Researcher: The target is a SWIM zinc finger family protein from an unclassified Cenarchaeum, possibly a single domain of it: MNSREERGQAIAQRKNQIHRIDNTNYQANSQSSNKQYDIISIEYGWTCSCPDHRFRHVCCKHIHAVEISRKMREAVQKTVTIR

The starting nanobody is: EVQLLESGGGLVQPGGSLRLSCAASGRTSGILWMAWFRQAPGKERELVSEISSRNPPEYADSVKGRFTISRDNSKNTLYLQMNSLKPEDTAVYYCNALIRRRGLGYEYWGQGTLVTVSS

Predicted complex (target, then binder):
Amino acid sequence: MNSREERGQAIAQRKNQIHRIDNTNYQANSQSSNKQYDIISIEYGWTCSCPDHRFRHVCCKHIHAVEISRKMREAVQKTVTIR
Amino acid sequence: EVQLLESGGGLVQPGGSLRLSCAASGRTSGILWMAWFRQAPGKERELVSEISSRNPPEYADSVKGRFTISRDNSKNTLYLQMNSLKPEDTAVYYCNALIRRRGLGYEYWGQGTLVTVSS
Repeated sequence: MNSREERGQAIAQRKNQIHRIDNTNYQANSQSSNKQYDIISIEYGWTCSCPDHRFRHVCCKHIHAVEISRKMREAVQKTVTIR
Repeated sequence: EVQLLESGGGLVQPGGSLRLSCAASGRTSGILWMAWFRQAPGKERELVSEISSRNPPEYADSVKGRFTISRDNSKNTLYLQMNSLKPEDTAVYYCNALIRRRGLGYEYWGQGTLVTVSS
């Protein structure tokens, strides 16, 4: 797991760092400032408004965090829905 | 269904100024952020500046203090004021917008406007 993936994992596990607006729209708190970034579903993945994603063209820690958060949520949802 | 049209490019001497415009037309509701990119000959396209409703504008280090991005929401128009231009700023400048519609983000690109900085 690379450094961005590791940081994404840590963000996903902390309380109140990833906010789900809906299944295709998330907000993530900046880990170094009081800014918030938008993580938006696109045709082939996700885009993020953070400087790392926008200026360096990489899968940033915020996108990793959203993907991990979604997997965690889906696992819980399947357990609750099956009755 | 969305078109972005850049204008304002041209030939200018080093130290000069230009103002680029990008008019967004069509179904423009749902714009989340807009940006300027540029591509110099033989180089990859790079983000120059970005503006959204959530955060202050962002700039590439190479243009900070010289370029100013702004947006007129009433006209759906994005601007880039470029001051103290250098030969290194020579590139085709592209307008970019992300529009969220029915749960998906769509990227739109303009055709580009050429800026040449040369004596």

Modeller: All structures and binding changes here are computed predictions, not measurements.

Researcher: Numbering each chain sequentially, the first trial is P56W in the binder's CDR2, where the proline only grazes target Lys35. What happens?

Modeller: It is predicted to be advantageous, and the variant becomes the template. Trp56 lies against target Lys35, probably because a broad ring suits the hydrocarbon stem of lysine. Binder Glu58 also reaches target Pro51, although binder Asn55 and Asn96 lose their hydrogen bonds to the target.

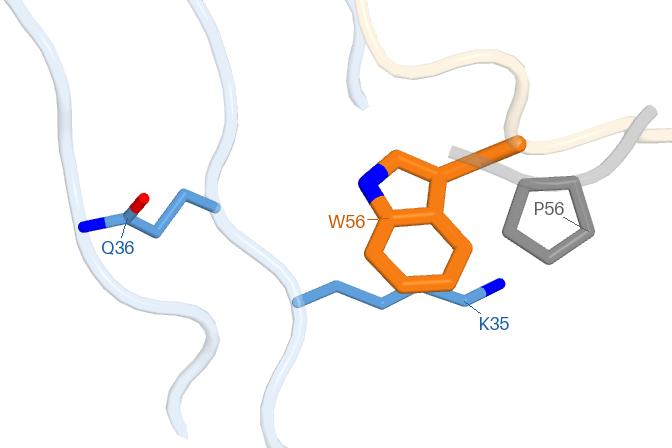
P56W beside target Lys35 and Gln36, with the old side chain gray, the new one orange and target residues blue. Dashes in these pictures mark polar contacts in a single prediction; only those that persist from model to model count as bonds in the text.

Researcher: What about W33D in CDR1? The tryptophan rests on target residues including Ile40, Thr47, Ser49 and Arg54.

Modeller: That is predicted to be severely damaging, with no reliable binding pose. A small, charged aspartate presumably leaves bare much of the surface the ring covered.

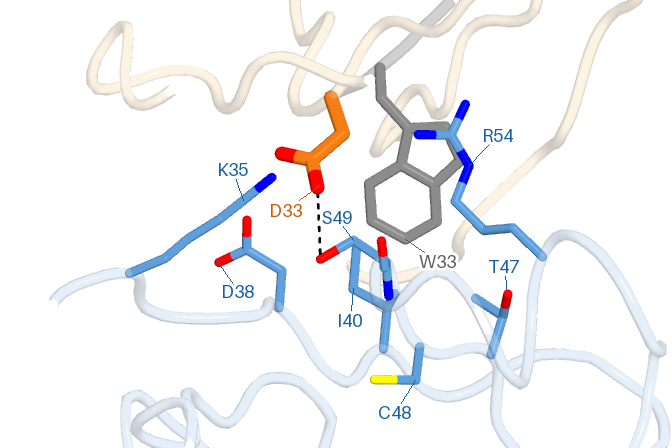
W33D with target Ile40, Thr47, Ser49 and Arg54.

Researcher: Binder Glu58, in CDR2, forms a salt bridge with target Lys35 and touches target Pro51 and Phe55. How does E58W fare?

Modeller: Heavy damage is predicted, and the binder's placement becomes uncertain. Tryptophan cannot pair with the lysine's charge, which is the likely cost.

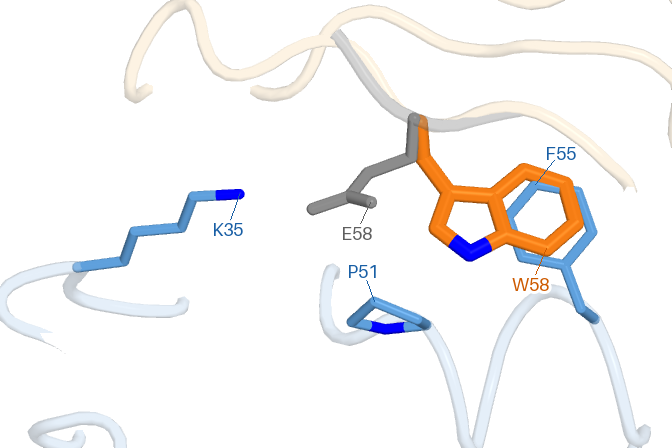
E58W laid onto the template's pose, with target Lys35, Pro51 and Phe55.

Researcher: Its neighbour Tyr59 just brushes target Phe55. And Y59P?

Modeller: On this template it is predicted to be very damaging, and no convincing complex emerges. So faint a contact doesn't explain that; proline may constrain the backbone awkwardly in this setting.

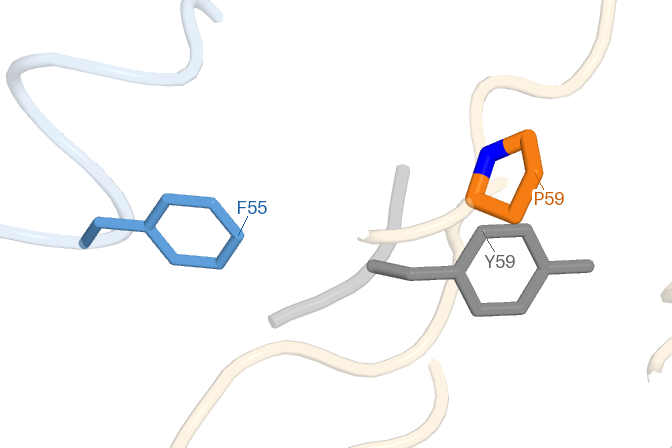
Y59P with target Phe55.

Researcher: In CDR3, Gly105 makes a backbone-to-backbone hydrogen bond with Ser41, on a target strand. What does G105A do?

Modeller: Even that added methyl is predicted to be highly damaging, leaving no dependable pose. The pairing may need glycine's close approach or its unusual backbone angles.

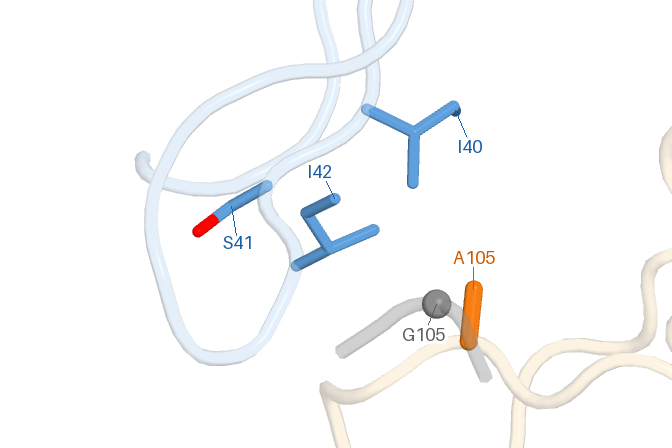
G105A with target Ile40, Ser41 and Ile42.

Researcher: Next door, binder Leu104 sits against target Ser41 and Ile42. How about L104F?

Modeller: The prediction is strongly damaging, without a trustworthy pose. Phenylalanine is still hydrophobic, so its larger, rigid ring is the probable difficulty.

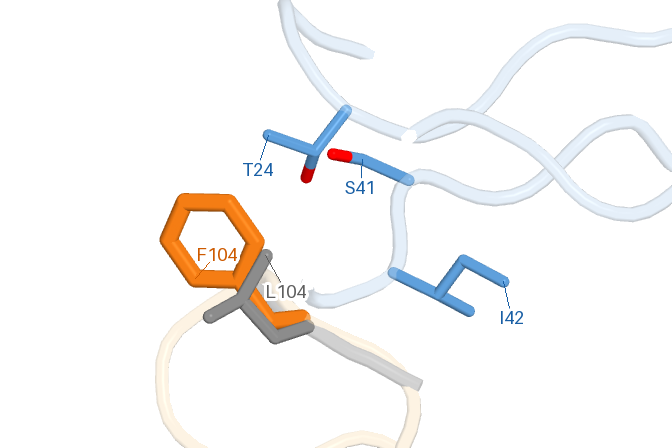
L104F with target Thr24, Ser41 and Ile42.

Researcher: Then take Y59F/L104G, changing the tyrosine that skims target Phe55 and the leucine on target Ser41 and Ile42.

Modeller: The pair is predicted to be damaging. Phe59 keeps the faint contact, but Gly104 only grazes the target, and binder Arg100 and Gly103 lose their hydrogen bonds to target Thr24. Removing the leucine may loosen CDR3, though the two substitutions aren't separated.

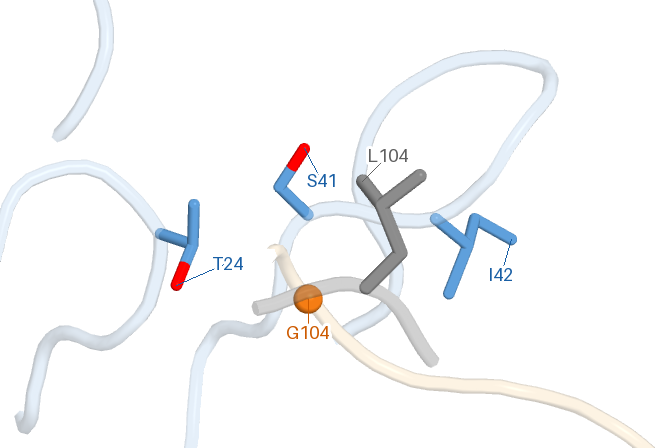
L104G with target Thr24, Ser41 and Ile42.

Researcher: In the template, CDR2's Ser53 hydrogen-bonds to target Asp38. What comes of S53D?

Modeller: It is predicted to be damaging, and the pose is in doubt. Replacing a hydroxyl with a carboxylate beside another carboxylate probably trades a hydrogen bond for repulsion.

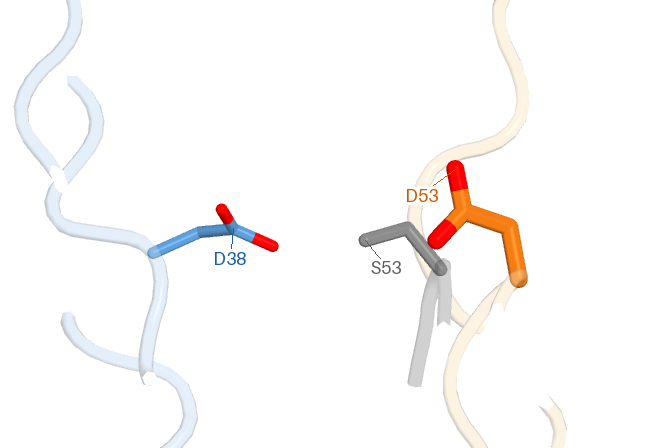
S53D with target Asp38.

Researcher: CDR3's Leu98 makes only marginal contact with target Thr47. What about L98I?

Modeller: It is predicted to be markedly damaging, with no settled binding mode. The contacts don't account for this, although branching closer to the backbone could disturb the loop's base.

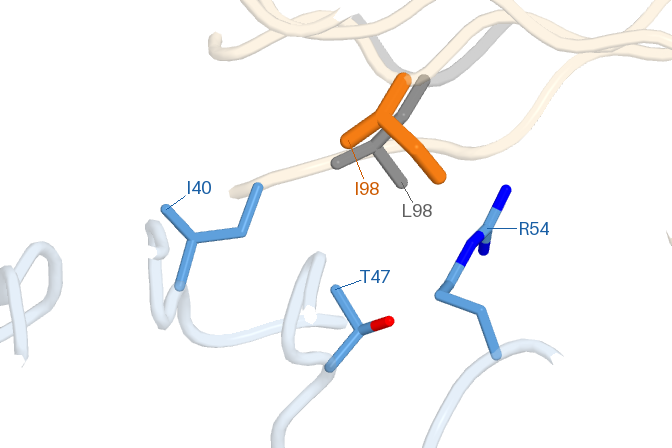
L98I with target Ile40, Thr47 and Arg54.

Researcher: Back at binder Gly105, whose backbone pairs with target Ser41, how does G105Y do?

Modeller: Severe damage is predicted, again without a credible pose. Alanine and tyrosine both failing suggests that this position has little tolerance for a side chain.

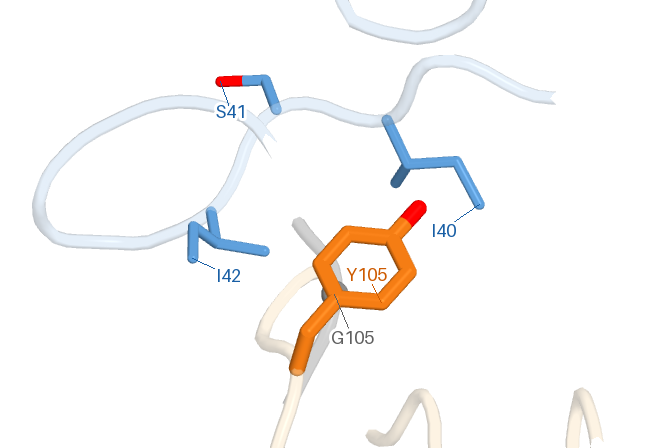
G105Y with target Ile40, Ser41 and Ile42.

Researcher: CDR1's Leu32 leans on target Ile40. What is the effect of L32M?

Modeller: It is predicted to be strongly advantageous, and joins Trp56 in the template. Met32 keeps target Ile40 and extends to target Asp38, so a longer, flexible chain seems to follow this strand better. Binder Arg100 also settles on target Ile40, and binder Pro57's backbone hydrogen-bonds to target Lys35, while binder Glu58 leaves target Phe55.

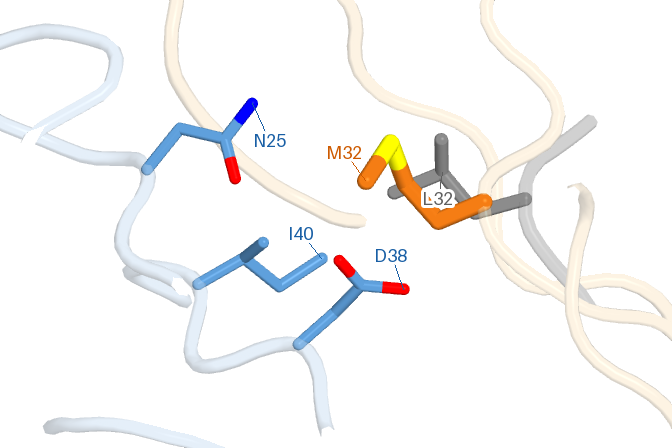
L32M with target Asn25, Asp38 and Ile40.

Researcher: W56P/L104Y restores the proline where tryptophan covers target Lys35, and replaces the leucine on target Ser41 and Ile42. How does it compare?

Modeller: Together they are predicted to be very damaging. Binder Asn55 regains its contacts, but Pro56 hardly reaches target Lys35, and Tyr104 touches target Ser41 without Ile42. Both substitutions may contribute, given the earlier results for tryptophan at 56 and a ring at 104.

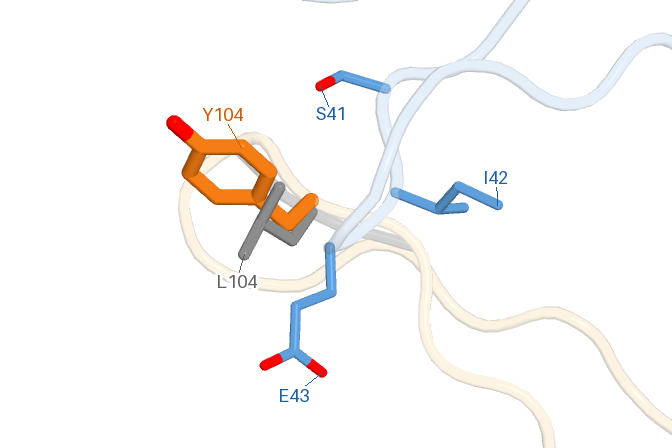
L104Y with target Ser41, Ile42 and Glu43.

Researcher: With Met32 present, binder Trp33 spans target Asp38, Ile40, Thr47 to Ser49, and Arg54. What does W33D do now?

Modeller: It is still predicted to be severely damaging, and no clear pose forms. Methionine next door apparently cannot make up for the missing ring.

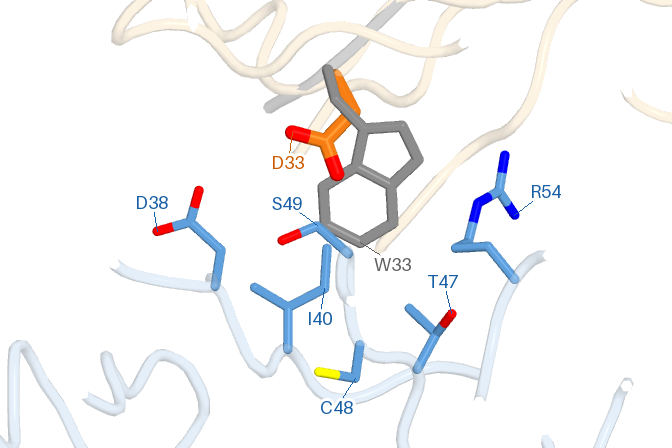
W33D laid onto the template's pose, with target Asp38, Ile40, Thr47, Ser49 and Arg54.

Researcher: And W33D/E50Y? That changes the same tryptophan along with CDR2's Glu50, which lies against target Arg54 and forms a salt bridge with it.

Modeller: This combination is predicted to be advantageous, and both substitutions enter the template. Asp33 takes over the salt bridge to target Arg54. Tyr50 lies against target Ser49, Arg54 and Phe55, and hydrogen-bonds to that serine's backbone. Binder Ser53 regains its bond to target Asp38, though binder Pro57, Leu98 and Arg100 each give up some contact.

The ring and the acid have in effect swapped places. Since W33D alone is predicted to be damaging, the tyrosine evidently rescues it, probably by restoring aromatic cover and removing a second negative charge. There is no result for E50Y alone.

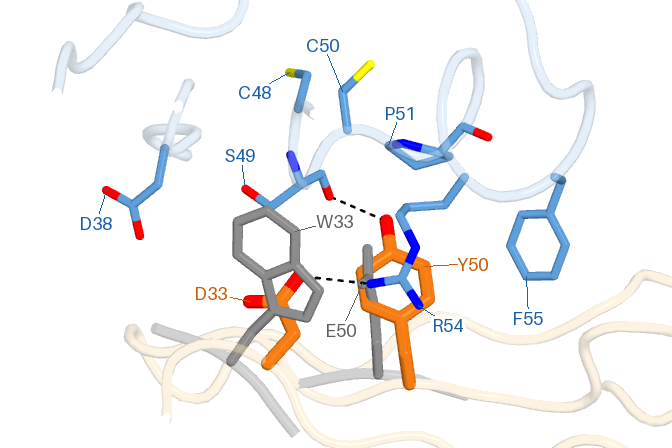
W33D/E50Y with target Ser49, Pro51, Arg54 and Phe55.

Researcher: Here binder Glu58 still pairs with target Lys35 and touches target Pro51. How does E58W fare in this setting?

Modeller: Once more it is predicted to be highly damaging, with the pose unresolved. The salt bridge seems to matter in both arrangements.

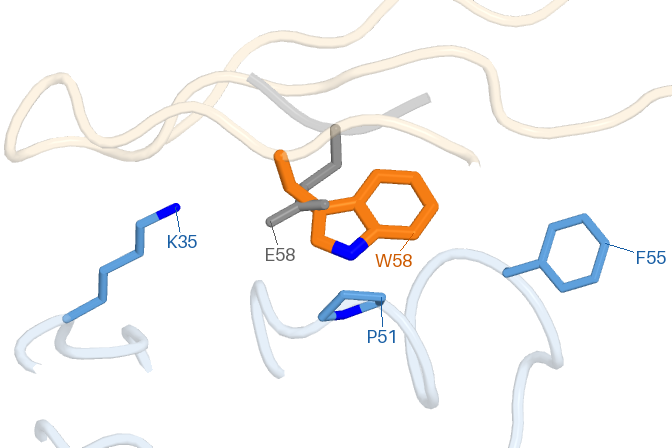
E58W with target Lys35, Pro51 and Phe55.

Researcher: What about S52D/E58W, replacing that same glutamate and CDR2's Ser52, which lightly touches target Ser49?

Modeller: Heavy damage is predicted. Asp52 finds no lasting partner. Trp58 rests on target Pro51 and Phe55, but the bridge to target Lys35 is gone and binder Tyr50 loses target Phe55. The new acid apparently doesn't replace the old one.

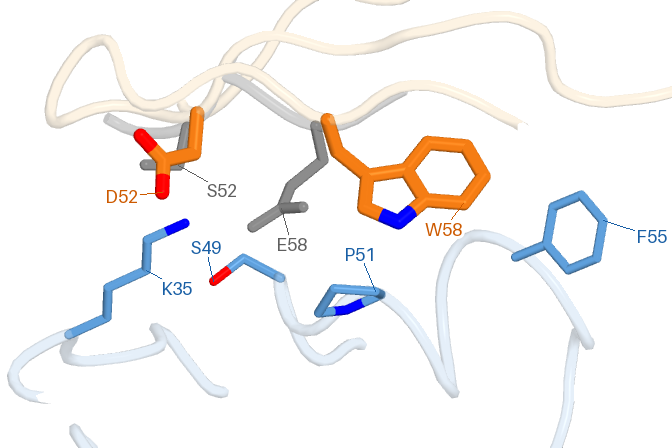
S52D/E58W with target Lys35, Ser49, Pro51 and Phe55.

Researcher: Binder Tyr59 still only skims target Phe55. What does Y59P do on this template?

Modeller: This time it is predicted to be tolerated, with no real change, so the template stays. Pro59 makes the same faint contact. The contacts don't explain the contrast with before, but proline's cost here appears to depend on the rest of the binder.

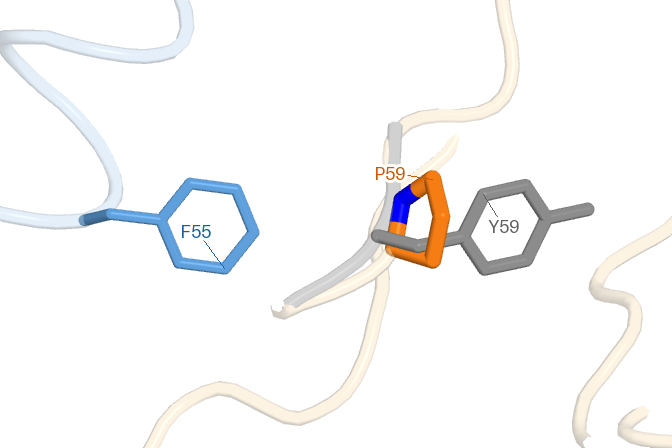
Y59P with target Phe55.

Researcher: And L104V, at the binder leucine against target Ser41 and Ile42?

Modeller: Predicted binding is about the same, so valine is tolerated but not adopted. It keeps target Ile42 and lets go of Ser41. A modest aliphatic group seems sufficient, whereas variants with glycine or a ring fared worse, albeit on earlier templates.

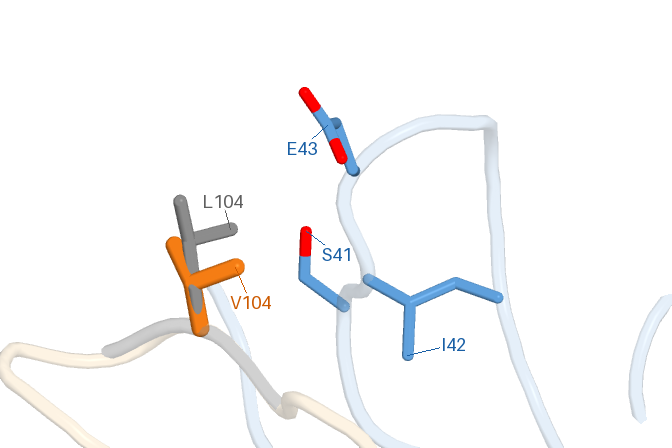
L104V with target Ser41, Ile42 and Glu43.

Researcher: What of S52D/Y59P, where the binder's serine and tyrosine graze target Ser49 and Phe55 respectively?

Modeller: The pair is predicted to be tolerated, without a gain, and isn't kept. Asp52 brushes target Gln36 and Ser49, and Pro59 brushes target Phe55. Binder Arg54 trades packing on target Gln27 for a hydrogen bond to the backbone of target Gln36. This suggests that tryptophan was the main liability in S52D/E58W.

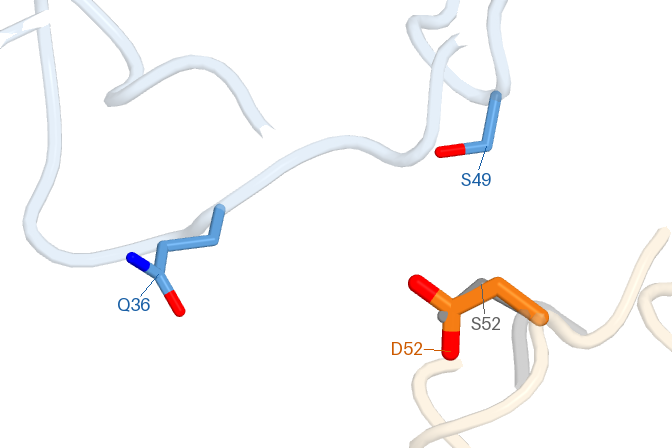
S52D with target Gln36 and Ser49.

Researcher: Which design is best overall?

Modeller: The one carrying L32M/W33D/E50Y/P56W, whose interface is modelled with confidence and whose predicted binding is far better than the start's: EVQLLESGGGLVQPGGSLRLSCAASGRTSGIMDMAWFRQAPGKERELVSYISSRNWPEYADSVKGRFTISRDNSKNTLYLQMNSLKPEDTAVYYCNALIRRRGLGYEYWGQGTLVTVSS

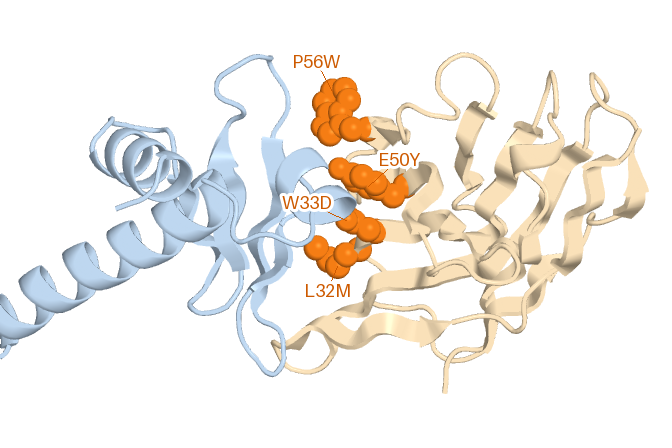
The final complex, with the target pale blue, the binder pale orange and side chains that differ from the start as orange spheres.

Researcher: So what does this target want from a binder?

Modeller: The predictions favor an acid and an aromatic ring together at target Arg54, best supplied here by binder Asp33 and Tyr50, with framework Leu47 also covering target Arg54 and Phe55. Target Lys35 suits a ring at binder position 56 and glutamate at 58. Along the target strand bearing Asp38 and Ile40, they favor flexible methionine at 32, with binder Ser53 and Arg54 meeting the aspartate.

In CDR3, the favored design keeps Leu98, pairs Arg100 with target Asp22, sets leucine or valine at 104 against target Ile42, and uses Gly105 for backbone pairing with target Ser41.

The predictions argue against a side chain at 105, a ring or glycine at 104, isoleucine at 98, aspartate at 53, tryptophan at 58, and replacing Trp33 with aspartate unless Tyr50 comes with it. Proline at 59 offers no predicted gain and is tolerated only in some settings.